# Edits to a nanobody against a Paenibacillus DUF4406 protein

The surface covered by the binder comprised an exposed strand, parts of two neighbouring helices and the N-terminal segment of a DUF4406 domain-containing protein from Paenibacillus. The binder was a 116-residue nanobody, numbered here sequentially along its chain. All structures and binding outcomes were computed rather than measured.

Target sequence: MSHMPVVYISGPMTGLPEFNHPAFHRAASQLCELGYHVLNPADVVVEQQDWVTYMRADIKLLMDADMVAVLPGWWKSRGAMLEVRLAEALEMKVITIEKLIVGGESA

Starting binder: EVQLVESGGGLVQAGGSLRLSCAASGSVSNIKVMGWYRQAPGKQRVVVASISRGGNKNYSNSVKGRFTISRDNAKNTVYLQMNSLKPEDTAVYYCWLVTRYGPNYWGQGTQVTVSS

Computed backbone of the complex, before any changes:
């Protein structure tokens, strides 16, 4: 708890009910309770609602994070795959939500 | 180096309100996130709320809907508006911040006491 990282949540949205926002919000709530500051793309609002506009906004959030936490199914999402590749290229830690929550609870 | 100064704590009856302030000074250009933790007697320090420089806000479940975090970019000051206070909110409230390249910083704490 003496060092509180900033965590970006990455995961599938397109083609899922409510753009999978409930899963993003549940994960954000769990991580916040563990002491992380969470950057949640489900909170992003853009003027033009297309994939490129959301992706640009999401990448801006990602650049402020220390690490990326991925939701189940992220490997099936074009956007999440791009975010993970970018995170890895920038030497940011990438970890599953489940693993991060278990690790935080034991700390 | 960054210095943090909290203010606004005190004694209030249940149902009341308080507003905490925390001003950051020094090398403030590298601040990513500012926020509040609290520590009740005999318990661990736990998160209350945090806000990024871009305005993204996080709240613990125990305070959602009752507390509001905000910041004044010109003054590098974070605020915590605490409404509908409960005895369970009694704690020392610590301002804290995360910097881009340096260590995290903590304030000295301000006591909030909520009487029934």
């Amino acid at each position: 708890m003496s060092h509180m990282p900033v965590v970006y949540i990455s995961g599938p949205m397109t083609g899922l009910p409510e753009f999978n926002h409930p899963a993003f919000h549940r994960a954000a709530s769990q991580l916040c309770e563990l002491g992380y500051h969470v950057l949640n793309p489900a909170d992003v609002v853009v003027e033009q609602q297309d994939w490129v506009t959301y992706m640009r906004a999401d990448i801006k959030l990602l650049m402020d994070a220390d690490m990326v936490a991925v939701l189940p199914g992220w490997w099936k999402s074009r956007g999440a795959m791009l975010e993970v590749r970018l995170a890895e290229a920038l030497e940011m830690k990438v970890i599953t939500i489940e693993k991060l929550i278990v690790g935080g609870e034991s700390a | 180096e960054v210095q943090l100064v909290e203010s606004g704590g005190g004694l209030v009856q249940a149902g009341g309100s308080l507003r905490l302030s925390c001003a950051a000074s020094g090398s403030v250009s590298n601040i990513k996130v500012m926020g509040w933790y609290r520590q009740a007697p005999g318990k661990q320090r736990v998160v209350v709320a945090s806000i990024s420089r871009g305005g993204n806000k996080n709240y613990s479940n125990s305070v959602k809907g009752r507390f509001t975090i905000s910041r004044d970019n010109a003054k590098n000051t974070v605020y915590l508006q605490m409404n509908s206070l409960k005895p369970e909110d009694t704690a020392v409230y610590y301002c804290w911040l995360v910097t881009r390249y340096g260590p995290n910083y903590w304030g000295q704490g301000t006591q909030v006491t909520v009487s029934s």

Initially, binder Val33 in CDR1 and Ser50, Ser52, Asn56 and Asn58 in CDR2 surrounded His37 on the target's strand. Binder Lys32 and Arg53 formed salt bridges with target Asp66 and Asp64, respectively. Framework residues met the helix bearing target Ser29 and Glu33, and Trp96 in CDR3 rested on target Met4. Each step was made on, and compared with, the running best.

## Step 1: S52D

Once S52D was adopted, the binder was predicted to bind more tightly. This CDR2 serine had only rested against target His37, whereas aspartate also hydrogen-bonded to it. Binder Val47 gained contact with target Glu33, while binder Arg53 lost its salt bridge and Asn56 its hydrogen bond to His37. A short carboxylate probably suited the imidazole well enough to outweigh these losses. The edit was carried forward.

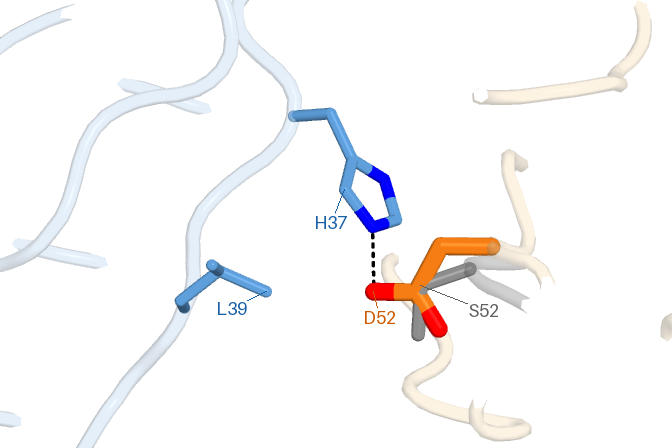
S52D beside target His37 and Leu39, with the old side chain gray, the new one orange and target residues blue. Only one of the repeated predictions is pictured each time, with dashes for its possible hydrogen bonds; some don't hold up in repeat predictions, and the text doesn't count them.

## Step 2: K32P and V98I

The thing to know about K32P with V98I is that the pair weakened the predicted interaction. In CDR1, Lys32 had touched target Val6 and paired with Asp66, and proline did neither. In CDR3, isoleucine reached target Met4, where valine had made no lasting contact. The lost salt bridge was a plausible cause, but the edits were not separated. Neither was kept.

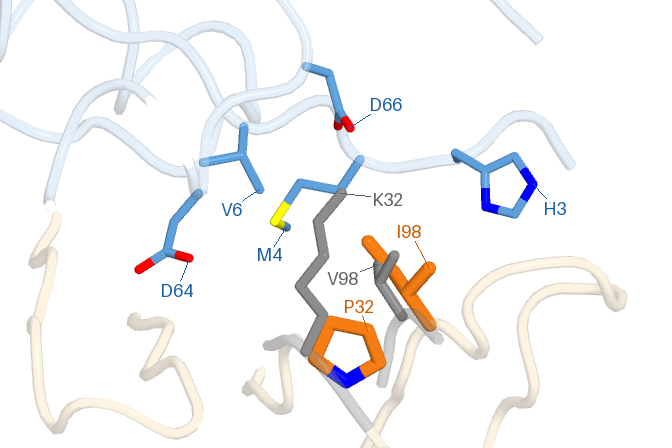
K32P and V98I with target His3, Met4, Val6, Asp64 and Asp66.

## Step 3: W96M

Carrying W96M, the binder formed a modelled interaction that roughly matched the running best. Methionine lay against target Met4 as tryptophan had, and binder Ser50 now touched that residue too. This CDR3 contact apparently did not require a large aromatic ring. Trp96 stayed.

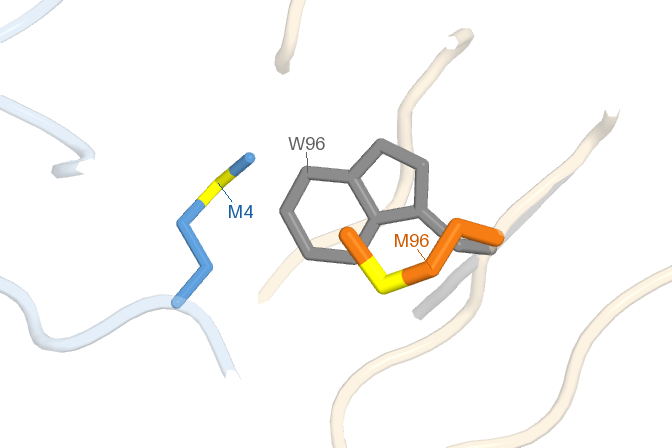
W96M beside target Met4.

## Step 4: K32E

K32E, when compared with the running best, produced much looser predicted binding. Glutamate lost both the salt bridge to target Asp66 and the contact with Val6, and binder Val47 left target Gly35. A negative charge near an aspartate was probably repelled, which could explain a larger penalty than that of the variant with neutral proline. Lys32 was retained.

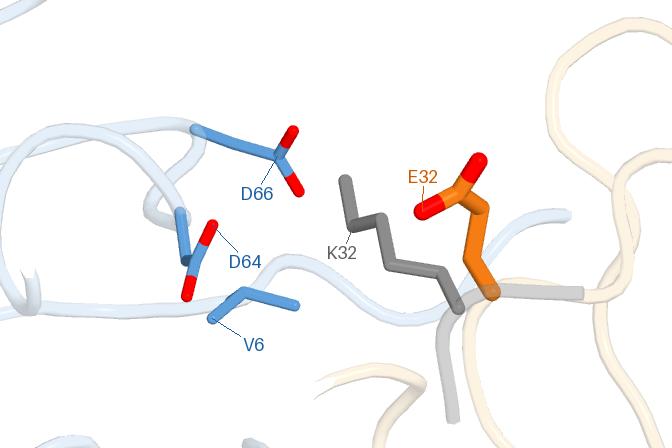
K32E with target Val6, Asp64 and Asp66.

## Step 5: N104H

With N104H in place, the binder was expected to bind about as before. The CDR3 asparagine had touched only target His3. Histidine lay along target Ser2, His3 and Met4 and hydrogen-bonded to the backbones of Ser2 and Met4. These additions brought no evident benefit, perhaps because chain termini tend to be mobile, and the edit was set aside.

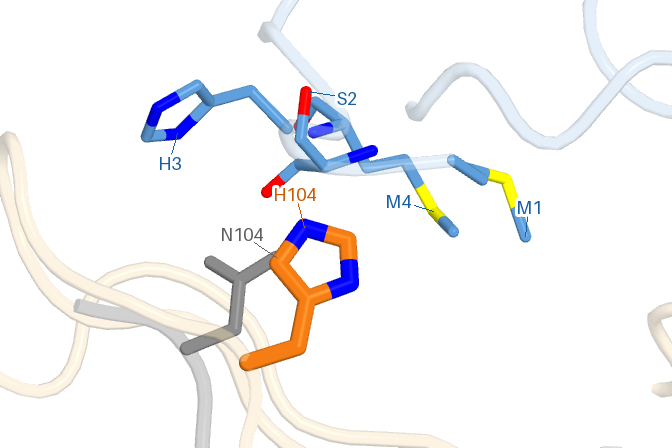
N104H with target Met1, Ser2, His3 and Met4.

## Step 6: W96F

W96F left the predicted interaction essentially alone. The smaller ring still rested on target Met4. Binder Ser50 gained contact with Met4 and the Asn56 backbone hydrogen-bonded to target His37, while binder Val47 lost target Glu33 and Gly35. As with methionine, another sizeable hydrophobic group seemed sufficient here. The running best was unchanged.

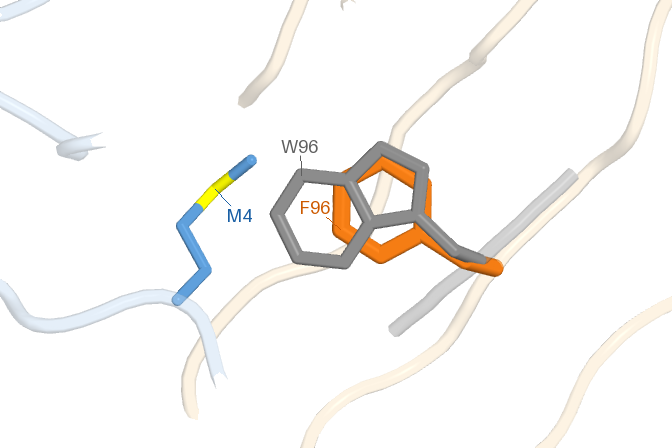
W96F beside target Met4.

## Step 7: N58I and W96P

Carrying N58I and W96P, the binder formed a predicted interaction far weaker than that of the running best, and its position on the target became uncertain. Asn58 in CDR2 had lain against target His37 and Val38 and hydrogen-bonded to the Val38 backbone, which an isoleucine side chain cannot do. Proline removed the ring that met target Met4 and may also have distorted the binder's backbone. Either could have contributed, and both were discarded.

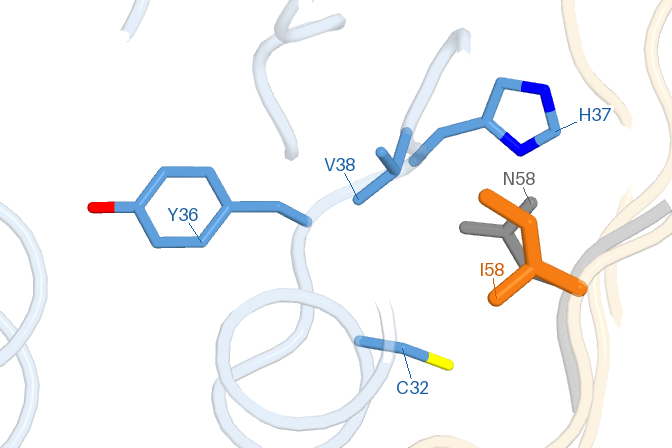
N58I laid onto the earlier design's pose, with target Cys32, Tyr36, His37 and Val38.

## Step 8: D52E

D52E produced much looser computed binding than the running best. Glutamate still touched target His37 but lost the hydrogen bond, and its charge came close to that of target Asp64. Binder Asn56 gained hydrogen bonds to His37, while Val47 lost target Glu33 and Gly35. One extra methylene apparently misplaced the carboxylate, so charge alone was not enough. Asp52 stayed.

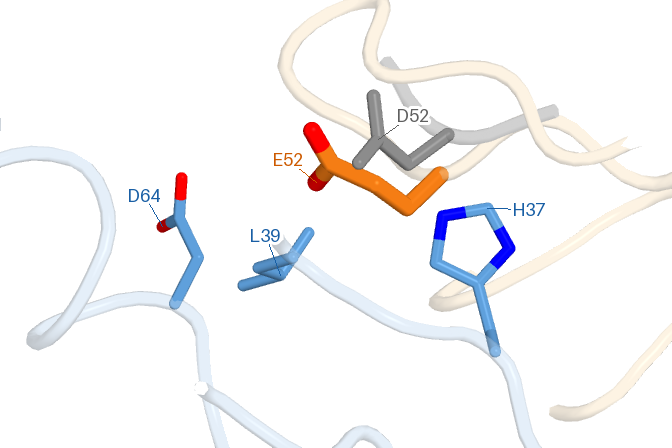
D52E with target His37, Leu39 and Asp64.

## Step 9: V33E and R100G

Once V33E and R100G were introduced, the binder was predicted to bind far more loosely, with no reliable placement. Binder Val33 had rested on target His37, whereas Arg100 in CDR3 had no persistent partner. Glutamate may have put an unwelcome charge into a close contact, and glycine may have loosened the loop or removed long-range attraction. The effects could not be separated, and the pair was dropped.

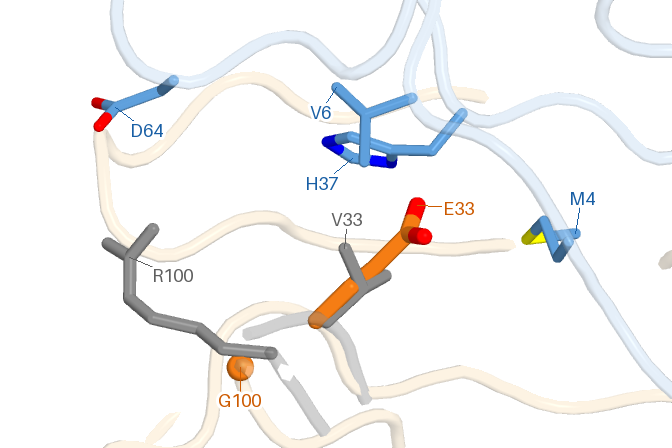
V33E and R100G laid onto the earlier design's pose, with target Met4, Val6, His37 and Asp64.

## Step 10: S50K and D52H

Together, S50K and D52H greatly weakened the predicted interaction and left the binding geometry unresolved. Both original CDR2 residues had hydrogen-bonded to target His37. Their larger replacements probably disrupted this arrangement and crowded the imidazole, although the step did not show each edit's share. Neither was retained.

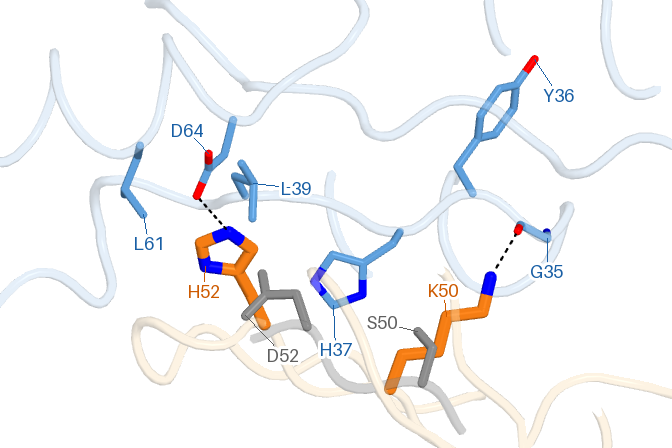
S50K and D52H with target Gly35, Tyr36, His37, Leu39, Leu61 and Asp64.

## Step 11: N58L

Carrying N58L, the binder formed a far weaker modelled interaction than the running best and had no dependable pose. Leucine resembles asparagine in size but lacks the amide that bonded to the backbone of target Val38. This single edit suggested that the exposed strand needed a polar partner, and that losing Asn58 could have sufficed to explain step 7. Asn58 was kept.

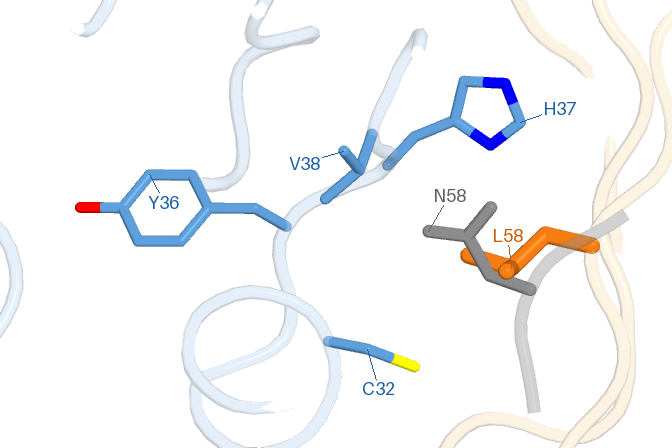
N58L with target Cys32, Tyr36, His37 and Val38.

## Step 12: N56I

N56I, when compared with the running best, produced tighter predicted binding. Both side chains lay against target Leu39, and binder Val98 gained contact with target His3. The CDR2 asparagine had already lost its hydrogen bond to target His37 in step 1, so a hydrocarbon probably gave up little while matching the leucine better. This variant became the running best.

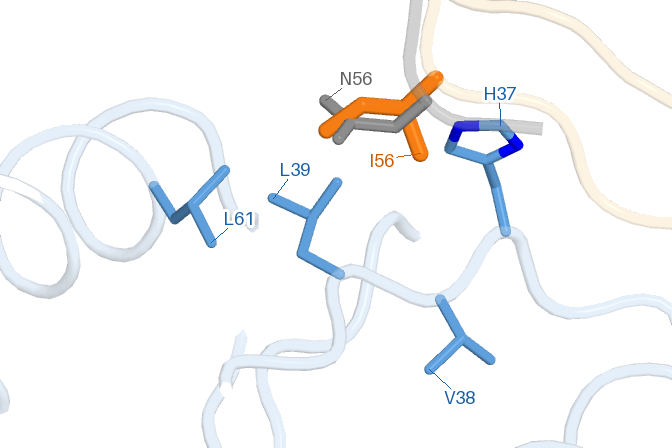
N56I with target His37, Val38, Leu39 and Leu61.

## Step 13: V33I

After V33I, the binder was expected to bind more loosely. Isoleucine kept the CDR1 contact with target His37 and also reached Val6, while binder Val98 lost target His3. The contacts did not clearly explain the decline, though the extra methyl group may have strained a snug fit. Val33 remained.

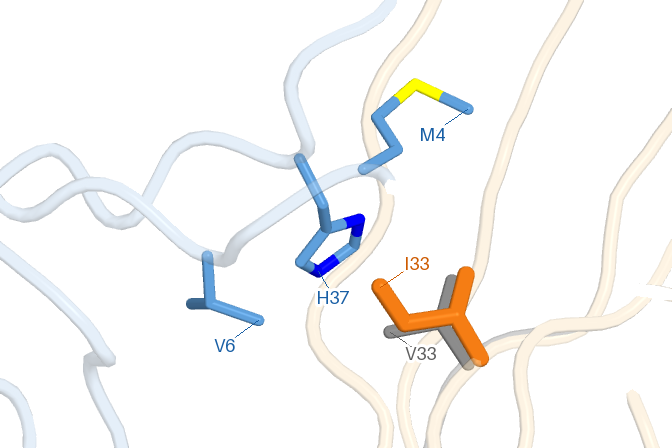
V33I with target Met4, Val6 and His37.

## Step 14: G54R and G102N

G54R with G102N strengthened the predicted interaction. Gly54 in CDR2 had made no lasting contact, whereas arginine formed a salt bridge with target Asp64, which had lost its partner in step 1. Position 102 in CDR3 only grazed target His3 before and after. Binder Trp96 lost target Met4, and Asn104 lost His3. The salt bridge was a plausible source of the gain, but neither edit was tested alone. Both were carried forward.

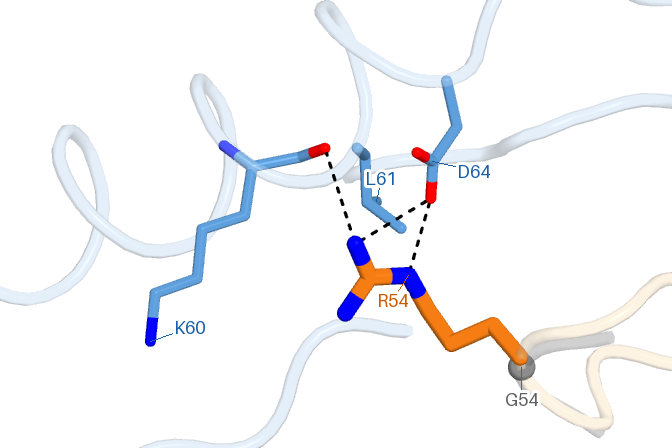
G54R with target Lys60, Leu61 and Asp64.

## Step 15: I51H

Carrying I51H, the binder formed a weaker computed interaction than the running best. Both side chains merely brushed target His37, so the contacts offered no explanation. This CDR2 position usually faces a nanobody's core, where a polar ring might have disturbed the loop's support. Ile51 stayed.

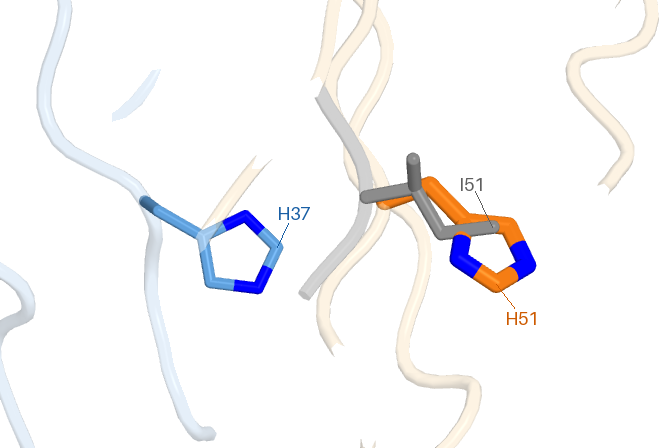
I51H beside target His37.

## Step 16: D52H

D52H produced much looser predicted binding than the running best. Histidine spread across target His37, Leu39 and Asp64 but lost the hydrogen bond to His37. Binder Arg53 regained its salt bridge with Asp64 and Arg54 pressed against that residue, while Val47 left target Glu33. Broader contact apparently could not replace a well-placed carboxylate, and the edit was discarded.

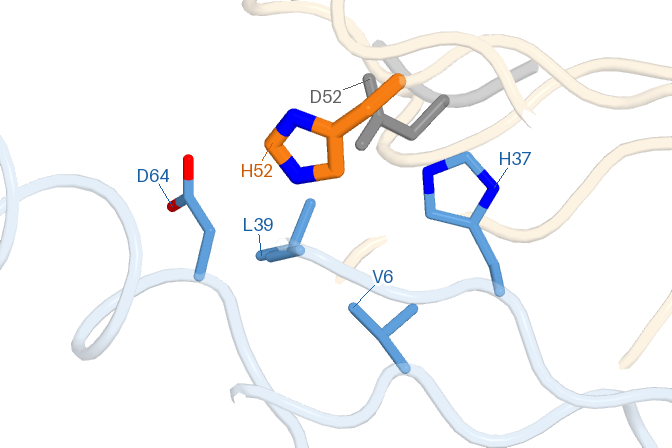
D52H with target Val6, His37, Leu39 and Asp64.

## Step 17: S50G and N58Y

With S50G and N58Y adopted, the binder was predicted to bind far more loosely and could not be placed with confidence. Glycine removed the hydroxyl that bonded to target His37. Tyrosine replaced the compact amide that had fitted against target Cys32, His37 and Val38 and bonded to the Val38 backbone. Either loss may have mattered, and both edits were dropped.

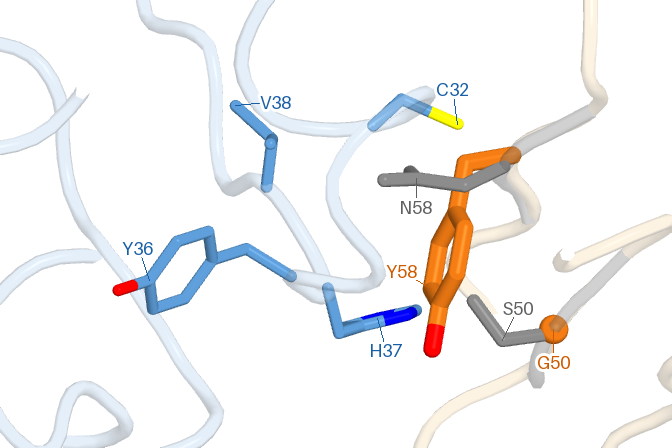
S50G and N58Y laid onto the earlier design's pose, with target Cys32, Tyr36, His37 and Val38.

## Step 18: D52S

The reversion D52S greatly weakened the modelled interaction. Serine still touched target His37 but made no hydrogen bond to it, and added contact between binder Arg54 and target Asp64 did not compensate. Serine, glutamate and histidine all lacked this bond, suggesting that both the reach and the chemistry of aspartate mattered. Asp52 was retained.

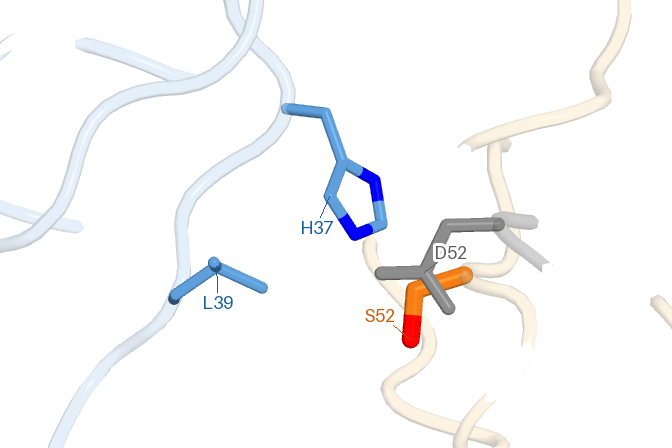
D52S with target His37 and Leu39.

## Step 19: P103H

Carrying P103H, the binder formed a predicted interaction that about matched the running best. The CDR3 proline had rested on target His3, whereas histidine found no stable partner. Binder Asn102 took up contact with His3, Lys32 with target Val6 and Asn61 with target Glu33, which binder Val47 left. The N-terminal contacts again seemed interchangeable, and the edit was not kept.

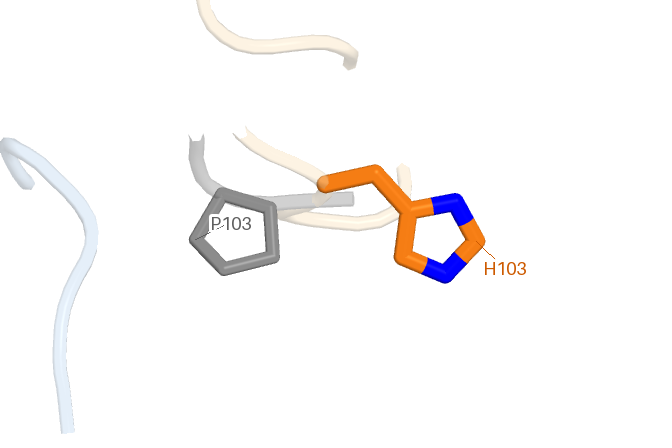
P103H, with the old binder laid onto the new pose and no target residue close enough to be drawn.

## The final design and the target's preferences

The best design overall came from step 14 and carried S52D, G54R, N56I and G102N. It was predicted to bind far more strongly than the starting nanobody, with a confidently modelled interface.

Final binder: EVQLVESGGGLVQAGGSLRLSCAASGSVSNIKVMGWYRQAPGKQRVVVASIDRRGIKNYSNSVKGRFTISRDNAKNTVYLQMNSLKPEDTAVYYCWLVTRYNPNYWGQGTQVTVSS

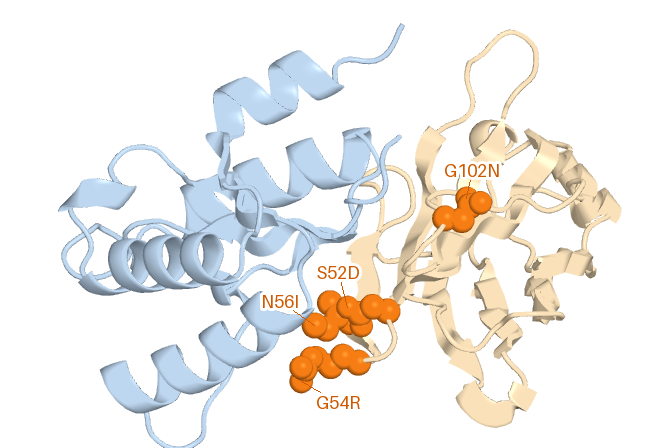
The final complex, with the target pale blue, the binder pale orange and the side chains that differ from the start as orange spheres.

The predictions favored an interface centred on the target's His37–Leu39 strand. Target His37 was best met by aspartate at binder position 52 and a compact valine at 33, alongside the hydrogen bond from Ser50, which was never changed alone. The target's Val38 backbone called for the amide of binder Asn58, and Leu39 for a hydrophobic partner such as Ile56. Target Asp66 favored lysine at binder position 32, and Asp64 probably benefited from Arg54. Binder Val47 and Asn61, both unedited, held the helix at target Ser29 and Glu33.

CDR3 contacts with the target's N-terminus tolerated several substitutions, and adding more brought no evident gain. The predictions argued against negative charge directed at target Asp64 or Asp66, extra bulk around His37, replacement of binder Ile51 with a polar ring, and any exchange of the hydrogen bonds at binder positions 52 and 58 for packing alone.